Nanobody design against a DUF2384 domain-containing protein from Rhodocytophaga

Target sequence: MLYNSVIDMLGAQVGIQKKALYHLAEQMSFSLKDVTTFLSLTIPVSADEELLDYSTSERVIKTAELYQKGFEVFGEQKFKLWMNTPSKALGGKKPIQLLNTTKGVEYVLDEVIRIEHGIFA

Starting nanobody, numbered sequentially along the chain: QVQLVESGGGLVQAGGSLRLSCAASGFTSDDYQFYWYRQAPGKEREWVAAIDLIDGDTRYADSVKGRFTISRDNAKNTVYLQMNSLKPEDTAVYYCNVLEWGGGQPFGNYWGQGTQVTVSA

Modelled complex:
């Protein structure tokens, strides 16, 4: 799955490559430009071999983890809709607006897990 | 009041089949997803299969793909889990679960009482 592809690149101990962003963008059904906007990434688009720093790599990996979990629990269509719908549990923000920090991604993932277990705000 | 009524559990030999049923009523929307979860003794509850009743989208845990089929009765709010090629590791209490949606947000999460499935070696 796309999550495993991202993990494999980080296992090389050099950060993850730009092609991991292409895999994530495909998973999210967004352009690379949109993904870099959502995650607040400043990456040269033309540098395919350029490695992401560890902080950025972690956020990309956590976002892939979030999408894998969300697709399992909500299904692809519902999860994408949910990611773009303001949520009271997230302070009225859309979940996709919180992907600009690693803690924000973790917060969204925690909410998916809470919903899975029947814990609603 | 949402009500979930499960049936179809029992004892079966390895390699055998069972069909579980979950009848649901009392929803306040027409947009909901049915799930089957299971919990083996000493283990955490795990997701098994899901169906979205609007579009019929189905999803399966890797451990049951190709062996289990989730389906619905189009005339009723009844969902089935056909379990084939059963293995001793499928032994668990199986729970029907429903997630009710409105406006891109889940607002209800309902669980049945569970039905025991035991697969002997």
């Amino acid at each position: 799955m796309l999550y495993n592809s991202v993990i494999d690149m980080l296992g090389a101990q050099v950060g993850i490559q730009k092609k991991a962003l292409y895999h994530l963008a495909e998973q999210m059904s967004f352009s690379l430009k949109d993904v870099t906007t959502f995650l607040s990434l400043t990456i040269p688009v033309s540098a395919d071999e350029e490695l992401l720093d560890y902080s950025t790599s972690e956020r990309v990996i956590k976002t892939a983890e979030l999408y894998q979990k969300g697709f399992e629990v909500f299904g692809e269509q519902k999860f994408k809709l949910w990611m773009n719908t303001p949520s009271k549990a997230l302070g009225g923000k859309k979940p996709i607006q919180l992907l600009n920090t690693t803690k924000g991604v973790e917060y969204v993932l925690d909410e998916v897990i809470r919903i899975e277990h029947g814990i609603f705000a | 009041q949402v009500q979930l009524v499960e049936s179809g559990g029992g004892l079966v030999q390895a390699g055998g089949s069972l069909r579980l049923s979950c009848a649901a009523s009392g929803f306040t929307s027409d947009d909901y997803q049915f799930y089957w979860y299971r919990q083996a003794p000493g283990k955490e509850r795990e997701w098994v299969a899901a169906i979205d009743l609007i579009d019929g989208d189905t999803r399966y845990a890797d451990s049951v793909k190709g062996r289990f089929t989730i389906s619905r009765d189009n005339a009723k709010n009844t969902v089935y889990l056909q379990m084939n090629s059963l293995k001793p590791e499928d032994t668990a209490v199986y729970y029907c679960n429903v997630l009710e949606w409105g406006g891109g947000q889940p607002f209800g999460n309902y669980w049945g009482q569970g039905t025991q499935v035991t697969v002997s070696a």

All structures and outcomes here were computed predictions, with no experiment to confirm them.

Round 1. Judged against the starting design, S29T+D31N+Y35G conferred improved predicted binding and became the current lead. In CDR1, Asn31 formed a hydrogen bond to target Lys78 where Asp31 had formed a salt bridge, and binder Asp52 took up a salt bridge to that lysine. Removing Tyr35 gave up packing and a backbone hydrogen bond at target Val73, but binder Gln33 moved its hydrogen bond from the Phe74 backbone to that of Val73 and packed against Phe74. Position 29 made no steady contact before or after. Neighbors apparently compensated for the lost contacts, though no single mutation could be credited.

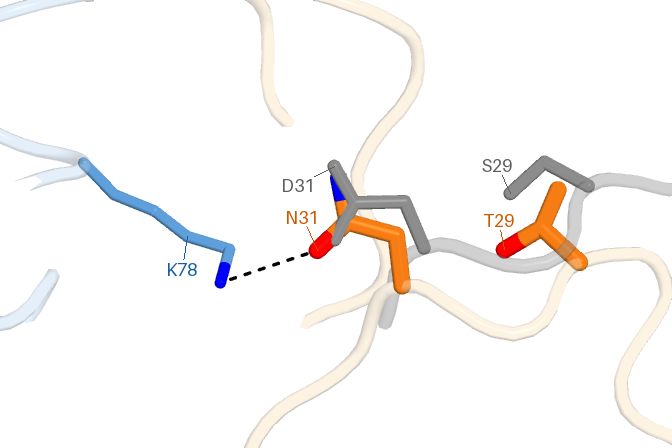
D31N and S29T are shown with target Lys78, with old side chains in gray, new ones in orange and target residues in blue. The close-ups each come from a single predicted structure, whose polar contacts are dashed; the description keeps to bonds found in a majority of the models.

Round 2. The D55Y+R59E+F107L+G108V variant was predicted to lose much of its affinity, and no reliable complex emerged. Arg59 in CDR2 had hydrogen-bonded to the backbone of target Phe71, Glu72 and Val73, while the other three positions only grazed the target. Glutamate cannot donate those bonds and would put negative charge near Glu72, making R59E the likeliest cause.

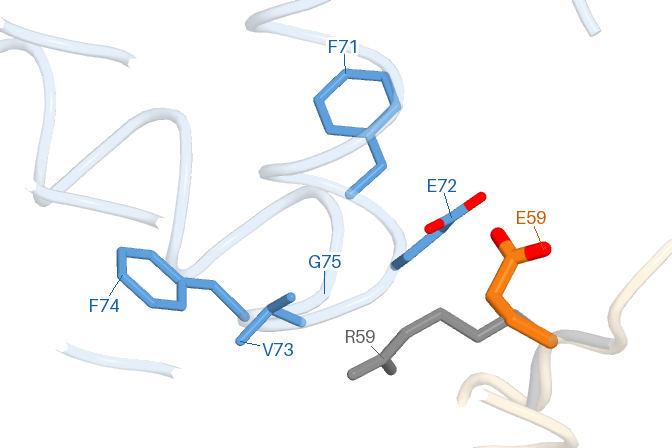
R59E is laid onto the earlier pose beside target residues Phe71 through Gly75.

Round 3. With D52E+D55G+F107N, predicted affinity stayed about level, and the lead was kept. The longer Glu52 in CDR2 lost the salt bridge to target Lys78, Gly55 gave up a faint contact with Gln77, and Asn107 in CDR3 brushed Phe120 as before. Other contacts shifted both ways, including a new hydrogen bond from binder Trp111 to the target Glu116 backbone. The salt bridge therefore seemed dispensable in this setting.

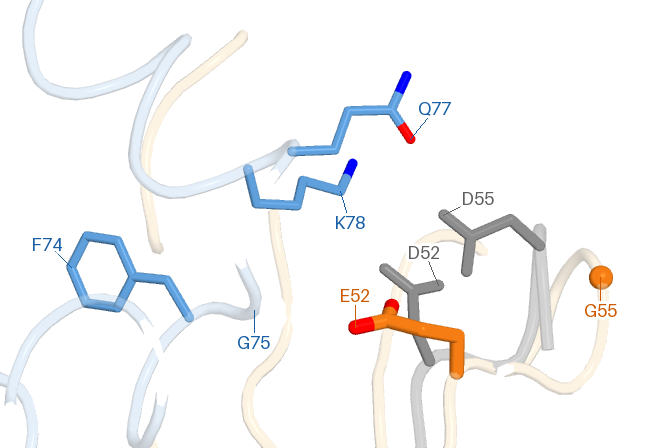
D52E and D55G are shown with target Phe74, Gly75, Gln77 and Lys78.

Round 4. The F107Y mutation seemed to do next to nothing for predicted binding and was not kept. Both rings made only glancing contact with target Phe120, and the added hydroxyl found no partner on the target.

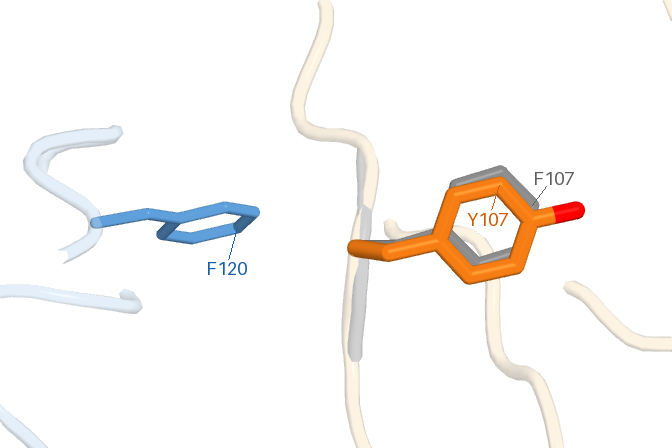
F107Y is shown with target Phe120.

Round 5. Predicted affinity following L99Q turned out lower. Leu99 in CDR3 had packed against target Phe74, whereas glutamine hydrogen-bonded to the Val73 backbone, and binder Pro106 picked up contact with Phe74. Burying a polar amide costs its interactions with water, so one hydrogen bond was probably poor payment for the lost hydrophobic packing.

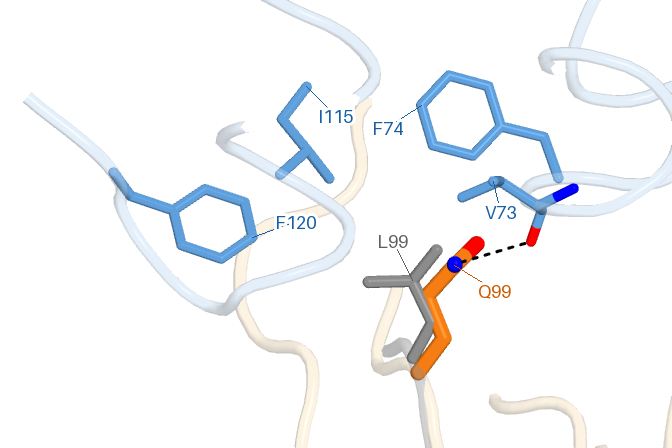
L99Q is shown with target Val73, Phe74, Ile115 and Phe120.

Round 6. In the N31D+D52I+G104H variant, modelled recognition of the target was far poorer, and the nanobody adopted a different pose. Binder positions 31 and 52 had both engaged target Lys78. Now Asp31 paired with Lys19, Ile52 packed against Val14 and Leu51, and His104 in CDR3 had left the vicinity of Leu81 to graze Gln27. Since the starting design had accommodated Asp31, the more plausible causes were a nonpolar residue facing Lys78 or added bulk at 104.

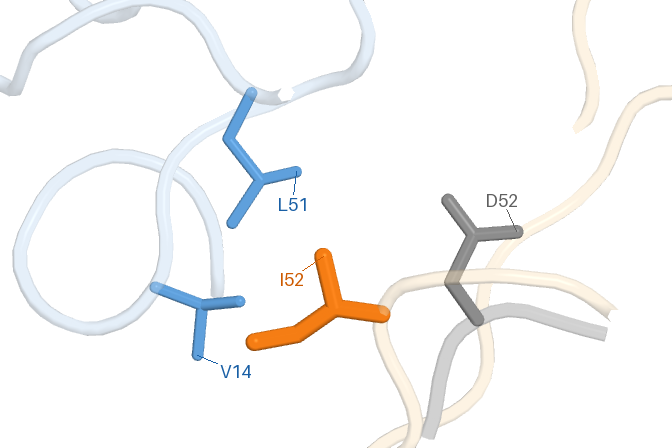
D52I is shown with target Val14 and Leu51, with the old binder laid onto the new pose.

Round 7. Compared with the current lead, L99Y conferred greatly diminished predicted binding, with no dependable pose. The leucine's place against target Phe74 may have been too tight for an aromatic ring, or unsuited to its hydroxyl. Together with round 5, this suggested that position 99 needed a nonpolar side chain of moderate size.

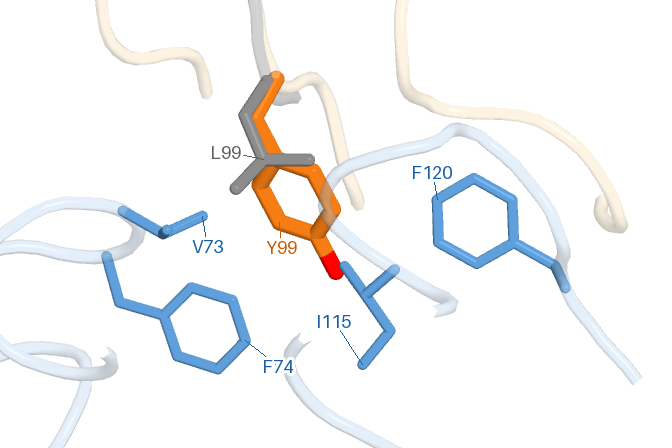
L99Y is laid onto the earlier pose beside target Val73, Phe74, Ile115 and Phe120.

Round 8. The N31E+Q33I+A50E+W101Y variant was expected to lose affinity severely and could not be placed with confidence. Isoleucine could not reproduce the Gln33 side-chain hydrogen bond to target Val73, and tyrosine offered less surface than Trp101 in CDR3, which had packed against Phe74, Lys78 and Trp82. Glu50 in CDR2 would have brought like charge toward target Glu72, while Glu31 replaced a partner of Lys78. Any of these could have contributed.

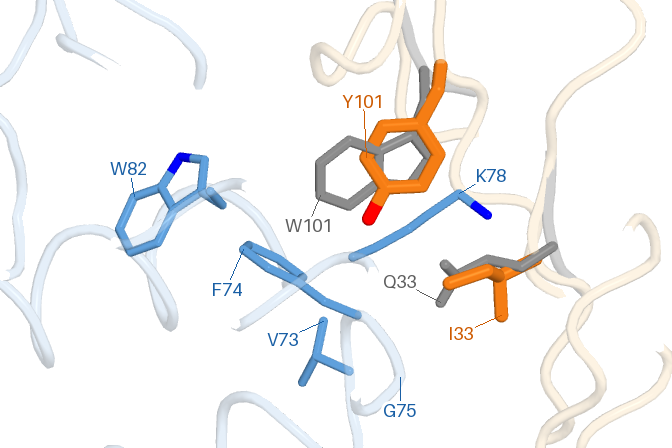
W101Y and Q33I are laid onto the earlier pose beside target Val73, Phe74, Gly75, Lys78 and Trp82.

Round 9. For D57E+R59A+G103S+G104Q, predicted affinity fell far below that of the lead, and no credible complex formed. Binder Asp57 had only skimmed target Gly75, and the two CDR3 glycines lay loosely near Leu81. Alanine removed the Arg59 side chain and its backbone bonding without introducing a negative charge. With round 2, this pointed to a need for the arginine itself, although losing the flexible glycines could also have mattered.

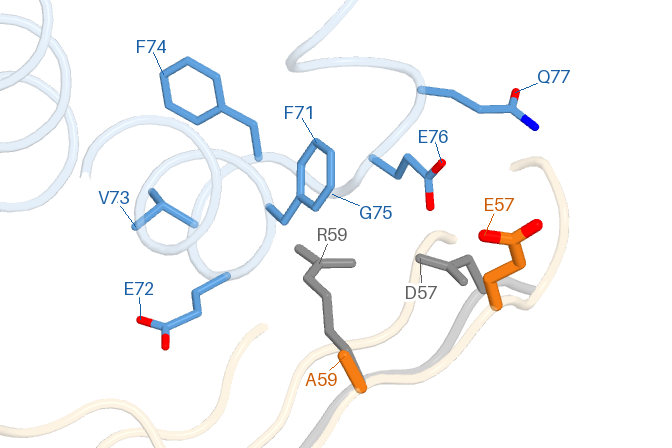
R59A and D57E are laid onto the earlier pose beside target residues Phe71 through Gln77.

Round 10. The N31K+A50R+F107G combination seemed to hurt predicted binding. Lys31 lost the hydrogen bond to target Lys78, as might be expected between like charges, and Gly107 lost the light contact with Phe120. Arg50 made only marginal contacts around target Glu72, while binder Arg59 lost its hydrogen bonds to Phe71 and Glu72. The second arginine may have crowded or repelled the first.

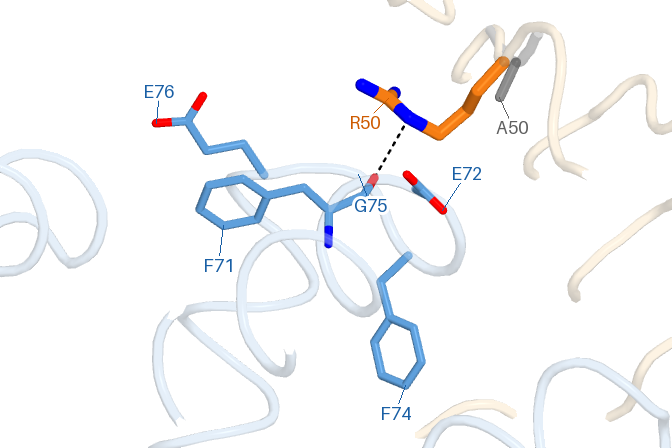
A50R is shown with target Phe71, Glu72, Phe74, Gly75 and Glu76.

Round 11. Computed affinity following L99A+W101Y+G108S turned out much lower, without a trustworthy pose. Two CDR3 side chains that had packed against target Phe74 shrank at once, probably leaving it poorly covered. Gly108 had scarcely reached target Phe120, but an effect of serine on the loop's shape could not be excluded.

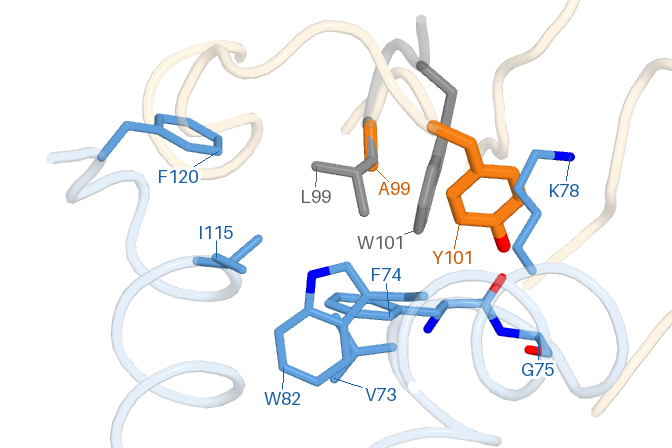
W101Y and L99A are laid onto the earlier pose beside target residues including Phe74, Lys78, Trp82 and Phe120.

Round 12. In the N31W+Q33W+A50Y+D52Q variant, predicted recognition was much poorer, and the binder found no convincing position. Three large aromatic residues entered CDR1 and CDR2, where smaller side chains had faced target Glu72, Val73, Phe74 and Lys78. Gln52 also removed the charge opposite Lys78. Crowding and lost polar contacts were both reasonable explanations.

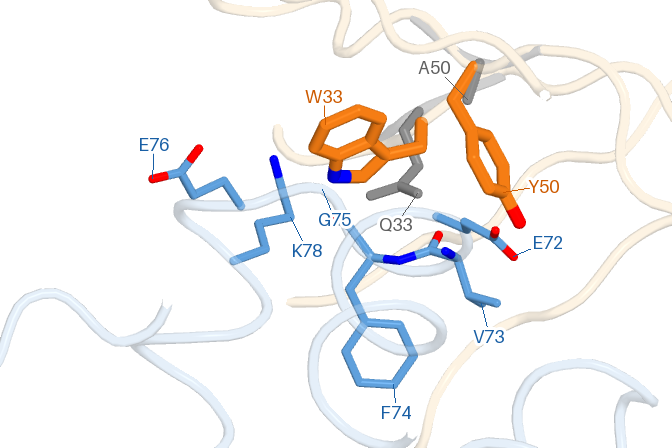
Q33W and A50Y are laid onto the earlier pose beside target residues Glu72 through Glu76 and Lys78.

Round 13. Against the current lead, Q33E+D52N+W101I conferred sharply diminished predicted binding, again without a reliable complex. Glu33 lacked the amide that could donate a hydrogen bond to the target Val73 backbone, Asn52 could not form a salt bridge with Lys78, and Ile101 lacked tryptophan's broad face. Three established contacts were disturbed together, so their costs could not be separated.

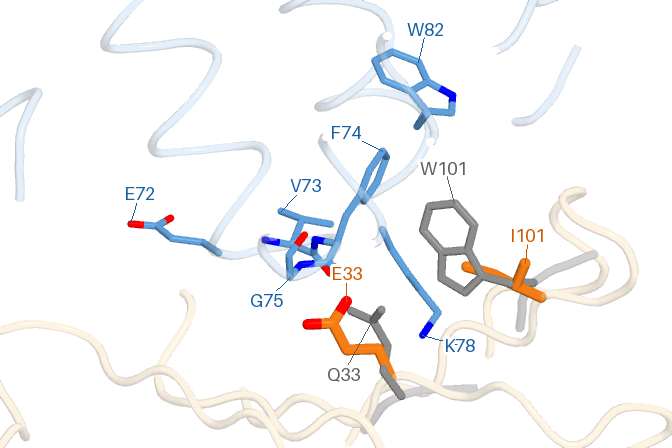
Q33E and W101I are laid onto the earlier pose beside target residues including Val73, Phe74, Lys78 and Trp82.

Round 14. The F107L variant was predicted to gain affinity and became the current lead. Leucine touched target Phe120 as lightly as phenylalanine had, so its own contacts did not explain the gain. Elsewhere, binder Gln33 added a hydrogen bond to the Phe74 backbone, Leu99 packed against Val73 and Pro106 against Trp82, while Arg59, Trp101 and Asn109 each lost some packing. The benefit was perhaps indirect, through the seating of CDR3. It also suggested that the other mutations had caused the loss in round 2.

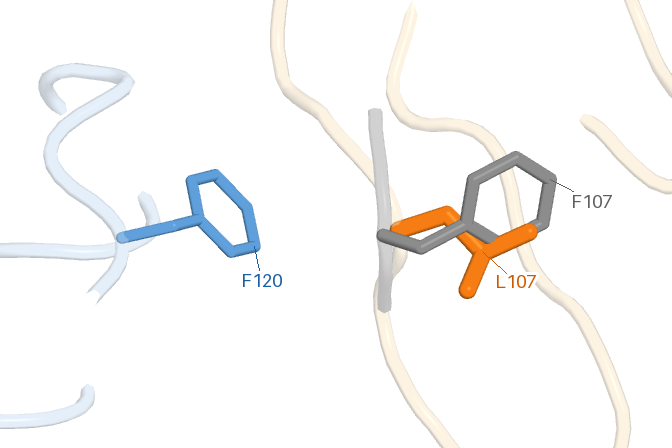
F107L is shown with target Phe120.

Round 15. With I54V+D55N+T58I+G104S, predicted affinity improved over the current lead, and all four mutations were kept. None of these positions had held a steady contact in that lead. Now Asn55 in CDR2 hydrogen-bonded to target Gln77, a natural pairing of amides, and the small Ser104 in CDR3 packed against Leu81. Val54 and Ile58 made no steady contact, and binder Pro106 lost its packing against Trp82. The two new contacts plausibly explained the gain, but neither was tested alone.

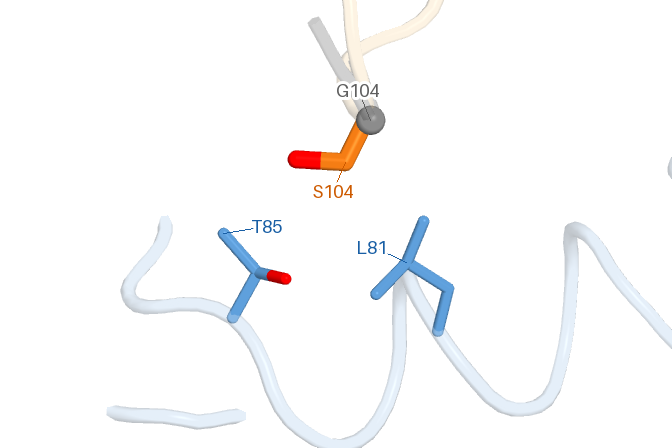
G104S is shown with target Leu81 and Thr85.

The best design combined the mutations of rounds 1, 14 and 15. It had a confidently modelled interface and was predicted to bind far better than the starting nanobody.

Final sequence: QVQLVESGGGLVQAGGSLRLSCAASGFTTDNYQFGWYRQAPGKEREWVAAIDLVNGDIRYADSVKGRFTISRDNAKNTVYLQMNSLKPEDTAVYYCNVLEWGGSQPLGNYWGQGTQVTVSA

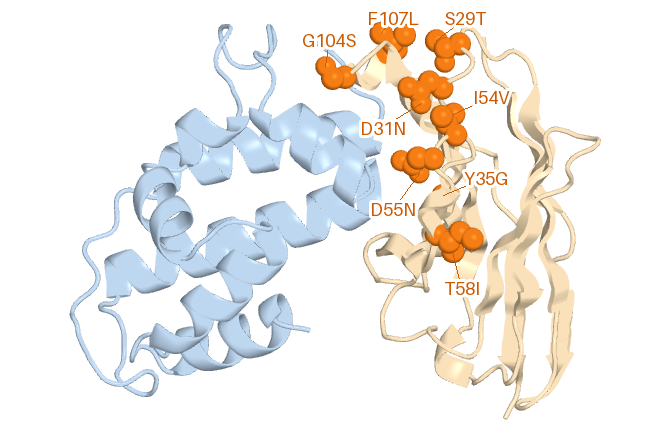
The final complex is shown with the target in pale blue, the binder in pale orange and side chains that differ from the start as orange spheres.

The predictions favored a binder that covered target Phe74 with nonpolar surface and offered hydrogen bonds to the backbone from Phe71 to Phe74. Binder Leu99 and Trp101 supplied the cover, and Gln33 and Arg59 supplied hydrogen bonds. The evidence was most direct for a medium-sized aliphatic residue at 99, since the other three were changed only in combinations, all of which fared far worse.

Around this center, the models favored polar or acidic partners for target Lys78, namely binder Asn31 and Asp52, and leucine over an aromatic residue at 107. The best design also had an amide at 55 facing Gln77 and a small side chain at 104 against Leu81. Binder Pro106 and Asn109 engaged the target's Ile115 to Phe120 stretch, while framework Tyr37 and Trp111 met Glu116 and Trp47 met Glu72, though none of these five was varied.

The predictions argued against glutamine or tyrosine at 99 and, less directly, against replacing Gln33, Arg59 or Trp101, putting large or charged residues at 50, or placing positive charge opposite target Lys78.